Mutating a minibinder against a bacterial cupin domain-containing protein

The target is a bacterial cupin domain-containing protein, with this sequence: MTRYVPTDAQQWHPIDVRGVPMQACRLWEGDHNVESGLYRMPQGLTIPRHHHACWCQVFVVQGAMQVQAHGEDPHIIDAGSYYFVEPGDTHTETALEDTLLLVICEEDRPPFRRPPLPSQPLPSHPDP

The starting binder is: SNKAIVKMLKKYPKKDLIVLAKQLKRKSKTYPSAEKRRRFRKMYRLAIRYMRKNGKYTAKEIREILQ

Folding the sequences together gives this model.
Amino acid sequence: MTRYVPTDAQQWHPIDVRGVPMQACRLWEGDHNVESGLYRMPQGLTIPRHHHACWCQVFVVQGAMQVQAHGEDPHIIDAGSYYFVEPGDTHTETALEDTLLLVICEEDRPPFRRPPLPSQPLPSHPDP
Amino acid sequence: SNKAIVKMLKKYPKKDLIVLAKQLKRKSKTYPSAEKRRRFRKMYRLAIRYMRKNGKYTAKEIREILQ
Repeated sequence: MTRYVPTDAQQWHPIDVRGVPMQACRLWEGDHNVESGLYRMPQGLTIPRHHHACWCQVFVVQGAMQVQAHGEDPHIIDAGSYYFVEPGDTHTETALEDTLLLVICEEDRPPFRRPPLPSQPLPSHPDP
Repeated sequence: SNKAIVKMLKKYPKKDLIVLAKQLKRKSKTYPSAEKRRRFRKMYRLAIRYMRKNGKYTAKEIREILQ
């Protein structure tokens, strides 16, 4: 039925995003290999140039990020902002301050191959 | 901390930091939350201070941001 994940019930675990460690909290795993989670990026953390095999939606809950698509100017994406990453788009991301993200991604993998967190690179994330 | 912010800002190529400083300035004036405007202004001022001390930035380039 309804799934509640209040702040005091959130379970944070380390993950590796493109070789960069950070903390994540799994929120939901649904049909079509779609999942959502919270991610903490400490100030100064940079995810190096990468792309996603499938779409990714990002909402900045707290803080501010700098996002730079390949060959473009950097953009500040602050709290309350949303961005959508098309499959194949390459970019870098840097947390300008301690930043909390809601990420909703589609995985490009068969569902039966997805292990429970935290032993898997992020499903957004099948790009290792 | 101010040191952590400057460490982060130093990583940007010159062109990108100029663009970022202009965005920080704009957000320092326009962001709805006063607390957030103050934090953007702090980053903006640290970026300008760094640019003035760093030999890669000309007075003209800095002046264009300050406008």

Every structure and outcome here is a computed view of the interface, with nothing measured in a laboratory.

Leu24, in the binder's second helix, rests against the target's Ile76. What happens on mutating Leu24 to Ala?

Result: The predicted loss is large, and no reliable binding pose emerges. Alanine is probably too short to cover the hydrophobic Ile76.

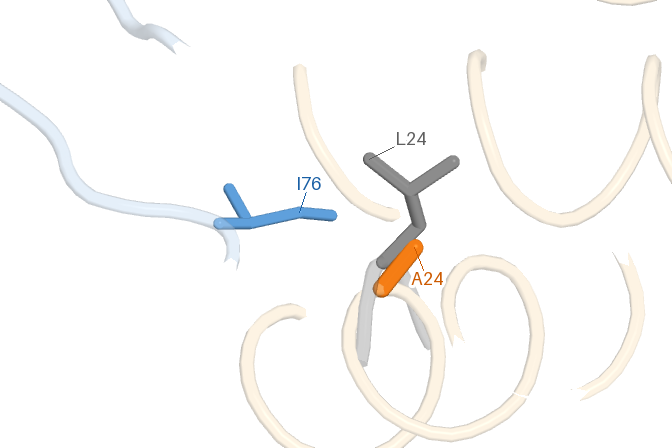
Leu24 to Ala beside target Ile76, with the old side chain gray, the new one orange and the target blue. Throughout, dashed lines are the polar contacts of just the one model drawn; the description keeps to bonds found in a majority of the models.

Binder Tyr12 hydrogen-bonds to target Gln66, Lys15 grazes target Asp73, Gln23 bonds to the target backbone at Pro74 and Ile76, and Tyr31 lies against target Asp78. What of Tyr12 to Leu, Lys15 to His, Gln23 to Met and Tyr31 to Leu together?

Result: The variant is predicted to be strongly deleterious and cannot be placed with confidence. The Leu12 and Met23 side chains cannot make the old hydrogen bonds, a plausible cost, though no mutation is isolated.

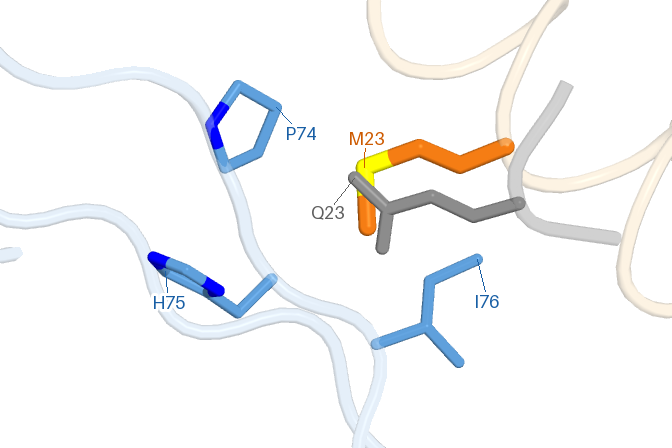
Gln23 to Met, with target Pro74, His75 and Ile76.

Suppose Gln23 to Met comes instead with Ser1 to Ala, Ile5 to Val and Leu20 to Lys? Ser1 and Ile5 only brush target Gln43, while Leu20, like Gln23, sits against target Ile76.

Result: The predicted effect is strongly negative, with no dependable pose. A charge beside Ile76 and the loss of Gln23's hydrogen bonds could each contribute.

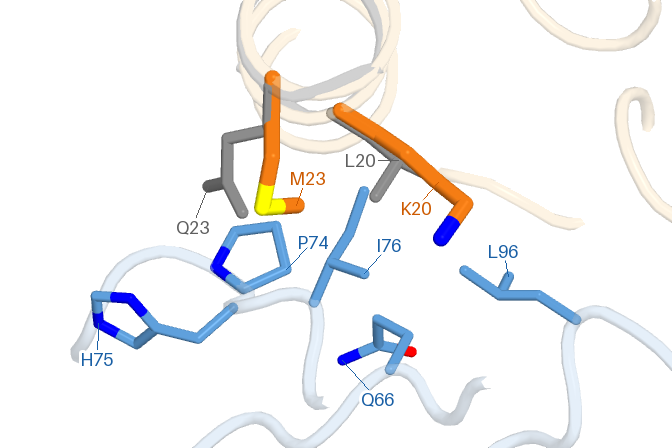
Gln23 to Met and Leu20 to Lys, overlaid on the earlier pose near target Gln66, Pro74 and Ile76.

Binder Tyr31, in a loop, touches target Asp78 and hydrogen-bonds to the backbone of target Ala79. How does Tyr31 to Leu fare alone?

Result: It is a predicted gain, and this variant becomes the baseline. Leu31 still touches Asp78. Binder Lys36 leaves target Gly63 and Glu97 to form a salt bridge with Asp78 and take over the Ala79 bond, while binder Arg39 settles against Glu97. Removing the ring may make room for this rearrangement.

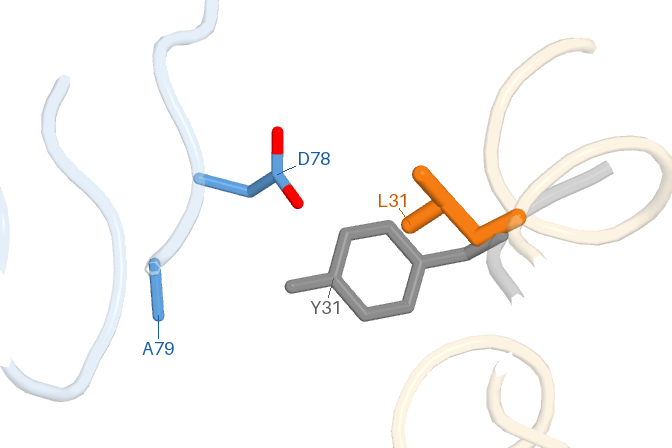
Tyr31 to Leu, with target Asp78 and Ala79.

In another loop, binder Tyr12 both leans on target Gln66 and hydrogen-bonds to it. What follows from Tyr12 to Asn?

Result: The mutation is predicted to be beneficial and joins the baseline. Asn12 keeps the hydrogen bond without the packing. Binder Ser1 and Met8 gain contacts with target Gln43, and Lys15 forms a salt bridge with target Asp73. A smaller polar residue may let this end of the binder sit closer.

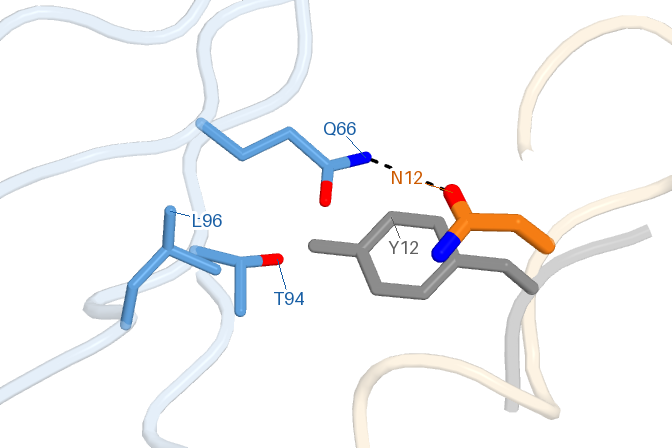
Tyr12 to Asn, with target Gln66, Thr94 and Leu96.

Arg52, in the binder's third helix, has no lasting contact with the target. Does Arg52 to Lys matter?

Result: It is predicted to be neutral, so the baseline stands. Lysine makes no steady contact either, and preserves the charge, which probably explains the indifference.

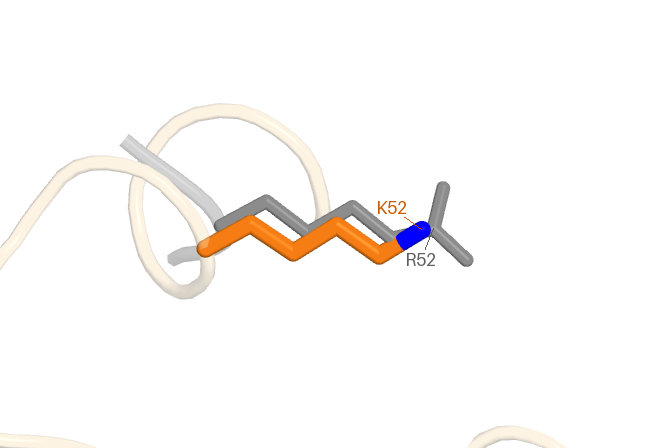
Arg52 to Lys, with no target residue near enough to draw.

Leu20, in the binder's second helix, now lies against target Gln66, Pro74 and Ile76. What would Leu20 to Ser do?

Result: A large predicted loss follows, leaving the pose uncertain. Small, polar serine presumably cannot replace leucine's nonpolar cover over Pro74 and Ile76.

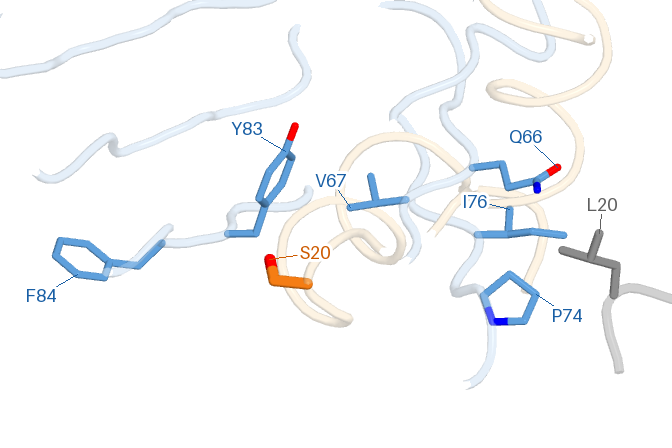
Leu20 to Ser, overlaid on the earlier pose near target Gln66, Pro74 and Ile76.

Leu9, in the binder's first helix, makes no persistent target contact. What about Leu9 to Phe?

Result: The predicted effect is negligible, and the mutation is not kept. Phe9 does not engage the target either. Binder Met8 loses its contact with target Gln43, apparently at little cost.

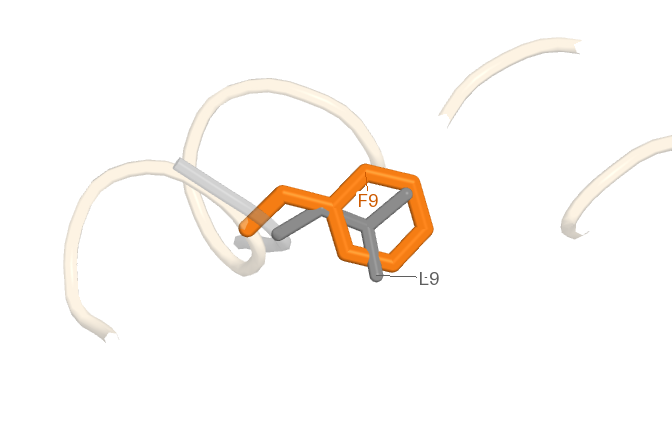
Leu9 to Phe, with no target residue close enough to show.

Binder Ala4 skims target Gln43, Asn12 bonds to target Gln66, Lys15 pairs with target Asp73, and Met43 rests on target Leu96 and Glu97. How do Ala4 to Tyr, Asn12 to Arg, Lys15 to Glu and Met43 to Ile combine?

Result: Together they are predicted to be strongly deleterious, with no convincing placement. Glu15 would turn attraction to Asp73 into repulsion, but the other mutations may share the blame.

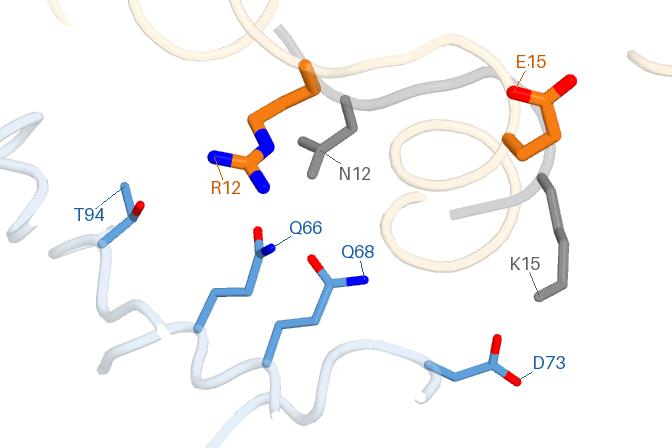
Asn12 to Arg and Lys15 to Glu, with target Gln66, Gln68, Asp73 and Thr94.

Binder Met8 covers target Gln43, Gly44, Thr94 and Leu96, while binder Leu20, Leu24 and Phe40 gather around target Ile76. What comes of Met8 to Glu, Leu20 to Met, Leu24 to Tyr and Phe40 to Trp?

Result: The predicted effect is sharply negative, and the pose is unresolved. A charge against Leu96 or crowding around Ile76 could be responsible, and this variant cannot separate them.

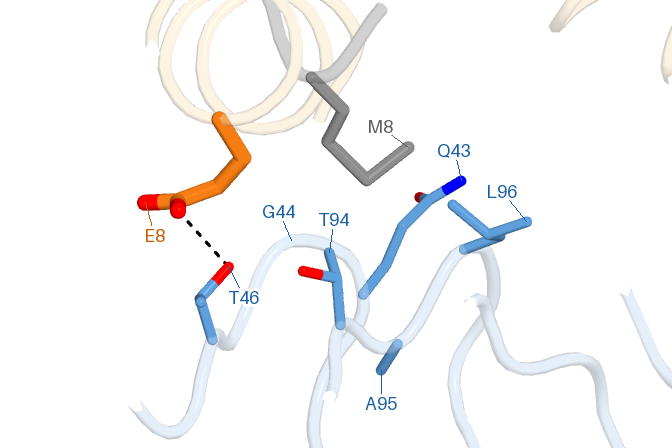
Met8 to Glu, with target Gln43, Gly44, Thr94 and Leu96.

Binder Ile5 grazes target Gln43, Asp16 hydrogen-bonds to target Gln68, and Gln23 and Leu24 meet target Ile76. What if we mutate Ile5 to Leu, Asp16 to Arg, Gln23 to Ser and Leu24 to Glu?

Result: This is a large predicted loss, without a trustworthy pose. Serine may fall short of the target backbone, and glutamate is a poor partner for Ile76, consistent with the earlier sensitivity at binder position 24.

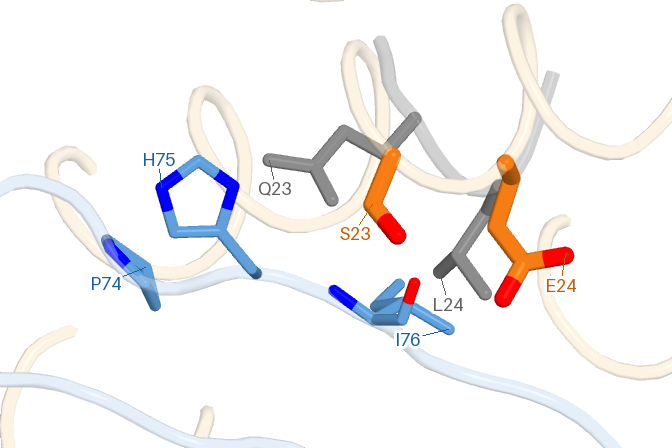
Gln23 to Ser and Leu24 to Glu, overlaid on the earlier pose beside target Pro74, His75 and Ile76.

Binder Leu31 touches the target's acidic Asp78. How does Leu31 to Lys compare?

Result: The prediction is about unchanged, and Leu31 stays. Lys31 forms a salt bridge with Asp78, but binder Lys36 loses its links to target Asp78 and Ala79, and Val19 comes off target Pro74. The new bridge seems merely to replace the old one.

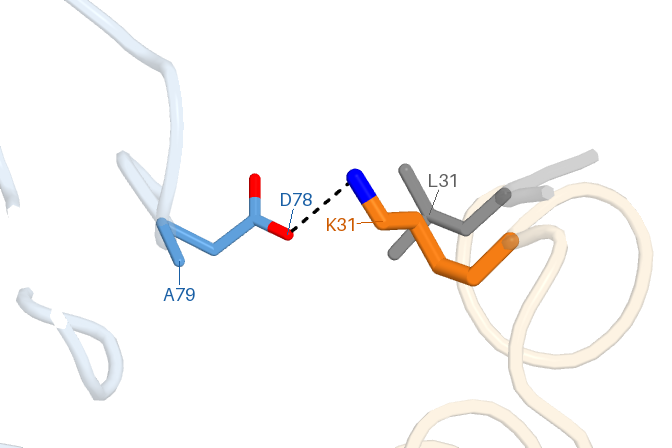
Leu31 to Lys, with target Asp78 and Ala79.

Lys36, in the binder's third helix, pairs with target Asp78 and bonds to the backbone of target Ala79. What does reversing its charge, Lys36 to Glu, do?

Result: The reversal is predicted to be neutral and is not carried forward. Glu36 sits near the like charge of Asp78, and binder Leu31, Arg39 and Phe40 each lose some packing. These contacts do not explain the tolerance, though it suggests that Lys36's bridge is dispensable.

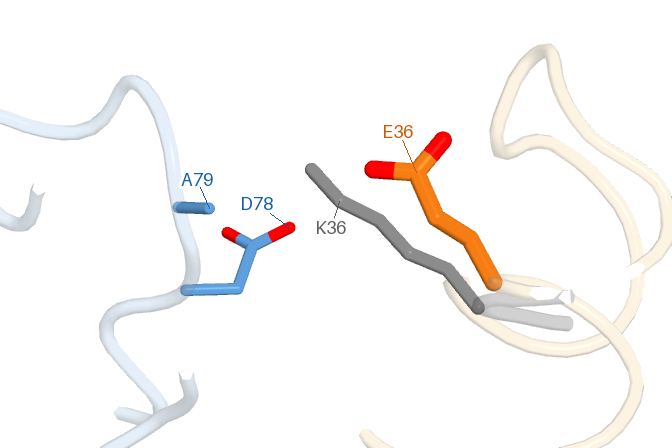
Lys36 to Glu, with target Asp78 and Ala79.

Binder Ser1 bonds through its backbone to target Gln43, which Ala4 brushes. Binder Asp16 meets target Gln68 and Pro74, and Leu31 meets target Asp78. Where do Ser1 to His, Ala4 to Leu, Asp16 to Ser and Leu31 to Met lead?

Result: The predicted loss is large, although a pose remains. His1 lacks the backbone bond, Leu4 rests on Gln43, Ser16 still engages Gln68 and Pro74, and Met31 still touches Asp78. Such modest changes do not account for the size of the drop.

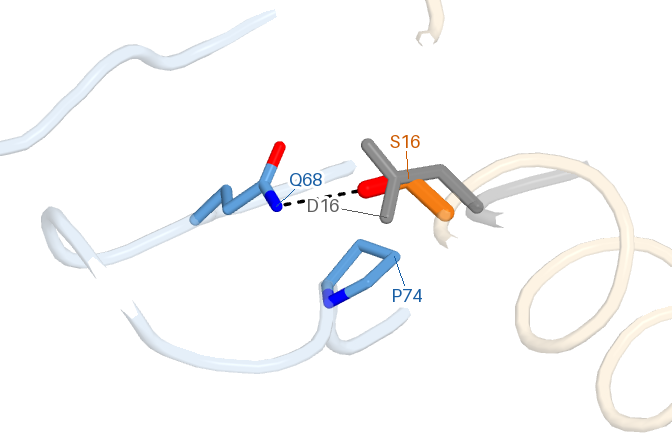
Asp16 to Ser, with target Gln68 and Pro74.

Return to binder Lys36, with its links to target Asp78 and Ala79. What do you expect from Lys36 to Arg?

Result: It is predicted to be strongly deleterious, with no secure pose. Since the charge is preserved, and even glutamate is tolerated here, the contacts offer no clear reason.

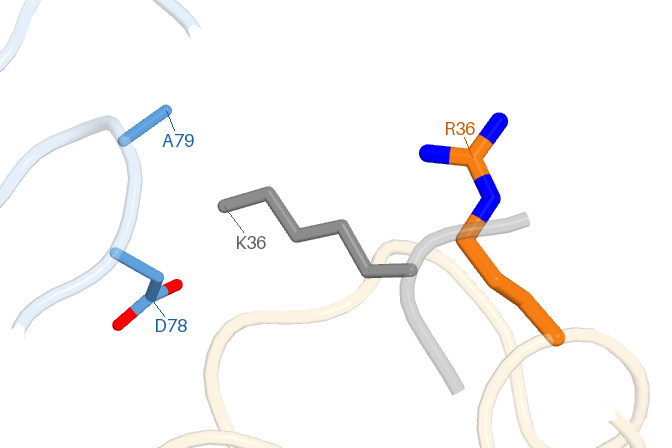
Lys36 to Arg, overlaid on the earlier pose beside target Asp78 and Ala79.

Binder Ala4 and Ile5 only just reach target Gln43, Leu9 has no steady target partner, and Asn12 bonds to target Gln66. What happens with Ala4 to Ile, Ile5 to Val, Leu9 to Phe and Asn12 to Gln?

Result: The predicted effect is positive, and all four enter the baseline. Ile4 packs against Gln43 and Gln12 keeps the Gln66 bond, while Val5 and Phe9 remain peripheral. Binder Met8, Lys15 and Met43 lose contacts with target Gln43, Asp73 and Leu96, respectively. The added bulk at position 4 may help, but the credit belongs to the group.

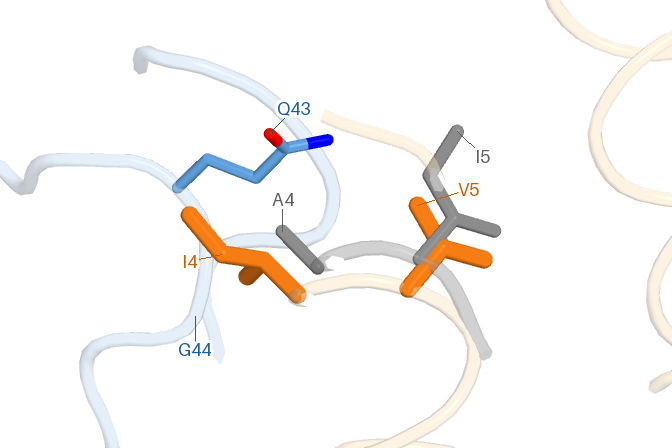
Ala4 to Ile and Ile5 to Val, with target Gln43 and Gly44.

Binder Asp16 bonds to target Gln68, Lys27 pairs with target Asp78, which Leu31 also touches, and Arg39 pairs with target Glu97. What of Asp16 to Met, Lys27 to Tyr, Leu31 to Phe and Arg39 to Gln?

Result: A steep predicted loss leaves the binder without a reliable placement. Removing positive partners for the target's acids is a plausible cause, though the lost Gln68 bond or the new rings could also matter.

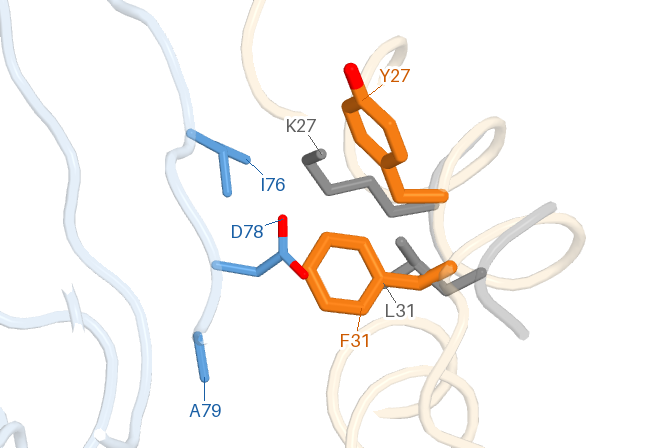
Lys27 to Tyr and Leu31 to Phe, overlaid on the earlier pose near target Ile76, Asp78 and Ala79.

Binder Met8 lies on target Gly44, Thr94 and Leu96, Lys36 holds target Asp78 and Ala79, and binder Lys42 and Arg52 make no lasting target contact. How do Met8 to Ile, Lys36 to Arg, Lys42 to Thr and Arg52 to Lys fare?

Result: The set is predicted to be beneficial and becomes the baseline. Ile8 covers the same patch, Arg36 pairs with target Glu97, and binder Lys27 gains packing against Asp78 as Leu31 loses it. The less flexible isoleucine or the new bridge may help, but neither is isolated. Lys36 to Arg, a large predicted loss alone on an earlier baseline, appears to depend on its context.

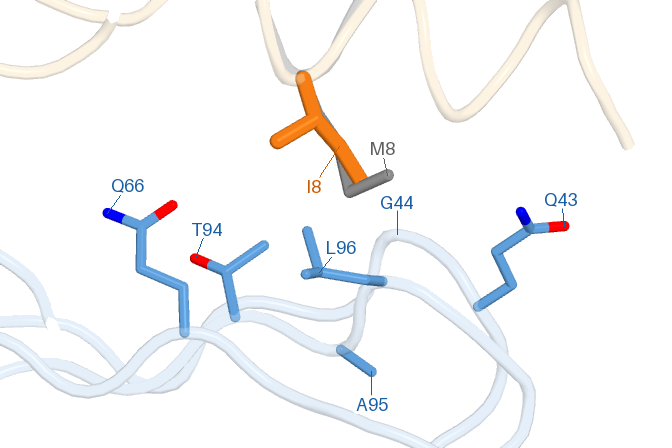
Met8 to Ile, with target Gly44, Thr94 and Leu96.

Binder Ile4 rests on target Gln43 and Leu24 on target Ile76, while Leu31 grazes target Asp78 and Arg36 pairs with target Glu97. What follows from Ile4 to Tyr, Leu24 to Glu, Leu31 to Arg and Arg36 to Lys?

Result: The predicted effect is strongly negative, with no credible pose. Glu24 beside Ile76 is a likely contributor, since every variant that replaces Leu24 fares badly.

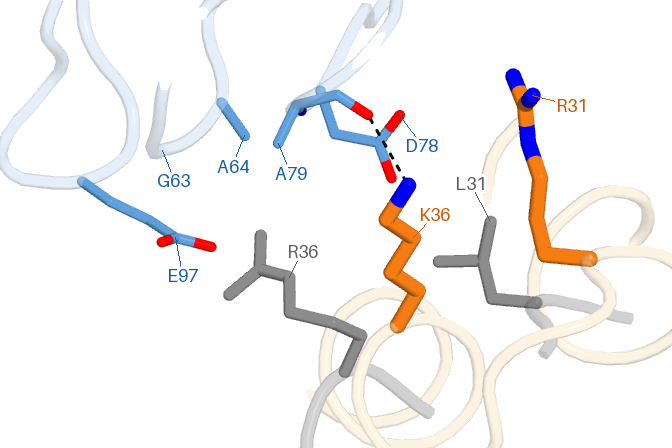
Arg36 to Lys and Leu31 to Arg, with target Gly63, Ala64, Asp78, Ala79 and Glu97.

The best design is a large predicted gain over the start. It carries Ala4 to Ile, Ile5 to Val, Met8 to Ile, Leu9 to Phe, Tyr12 to Gln, Tyr31 to Leu, Lys36 to Arg, Lys42 to Thr and Arg52 to Lys, and its interface is modelled with confidence.

Its sequence is: SNKIVVKIFKKQPKKDLIVLAKQLKRKSKTLPSAERRRRFRTMYRLAIRYMKKNGKYTAKEIREILQ

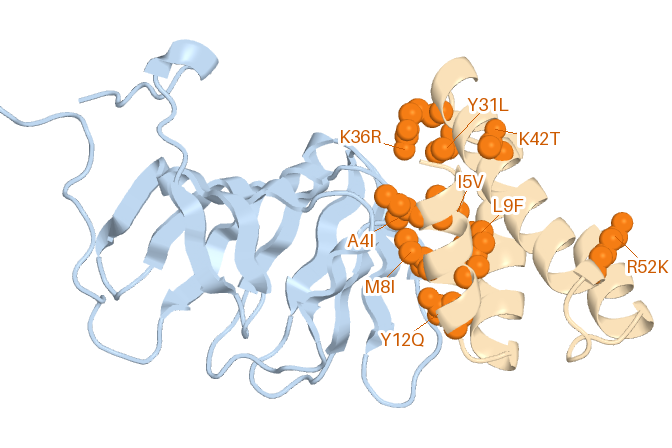
The whole final complex, with the target pale blue, the binder pale orange and side chains that differ from the start as orange spheres.

What, then, does this target want? Above all, the predictions favor hydrophobic cover for its Ile76, supplied by binder Leu20 and Leu24 with Phe40 alongside. Single mutations support the two leucines. Binder Gln23 hydrogen-bonds to the neighboring target backbone and Asp16 to target Gln68. Both look worth keeping, though they are changed only in combinations.

Around that center, the favored design places aliphatic side chains at binder positions 4 and 8, against target Gln43 and the patch of Gly44, Thr94 and Leu96. An amide at position 12 suits target Gln66, and leucine is preferred to tyrosine at position 31, with lysine doing about as well as leucine. Binder Lys15 meets target Asp73, Lys27 meets target Asp78, and Arg36 and Arg39 meet target Glu97, although an individual salt bridge need not bring a predicted gain.

The predictions argue against small or polar residues at binder positions 20 and 24 and, less directly, against stripping Gln23's hydrogen bonds or several positive partners at once. Position 36 is best judged together with the rest of the sequence, since the same mutation there appears in both a predicted loss and a predicted gain.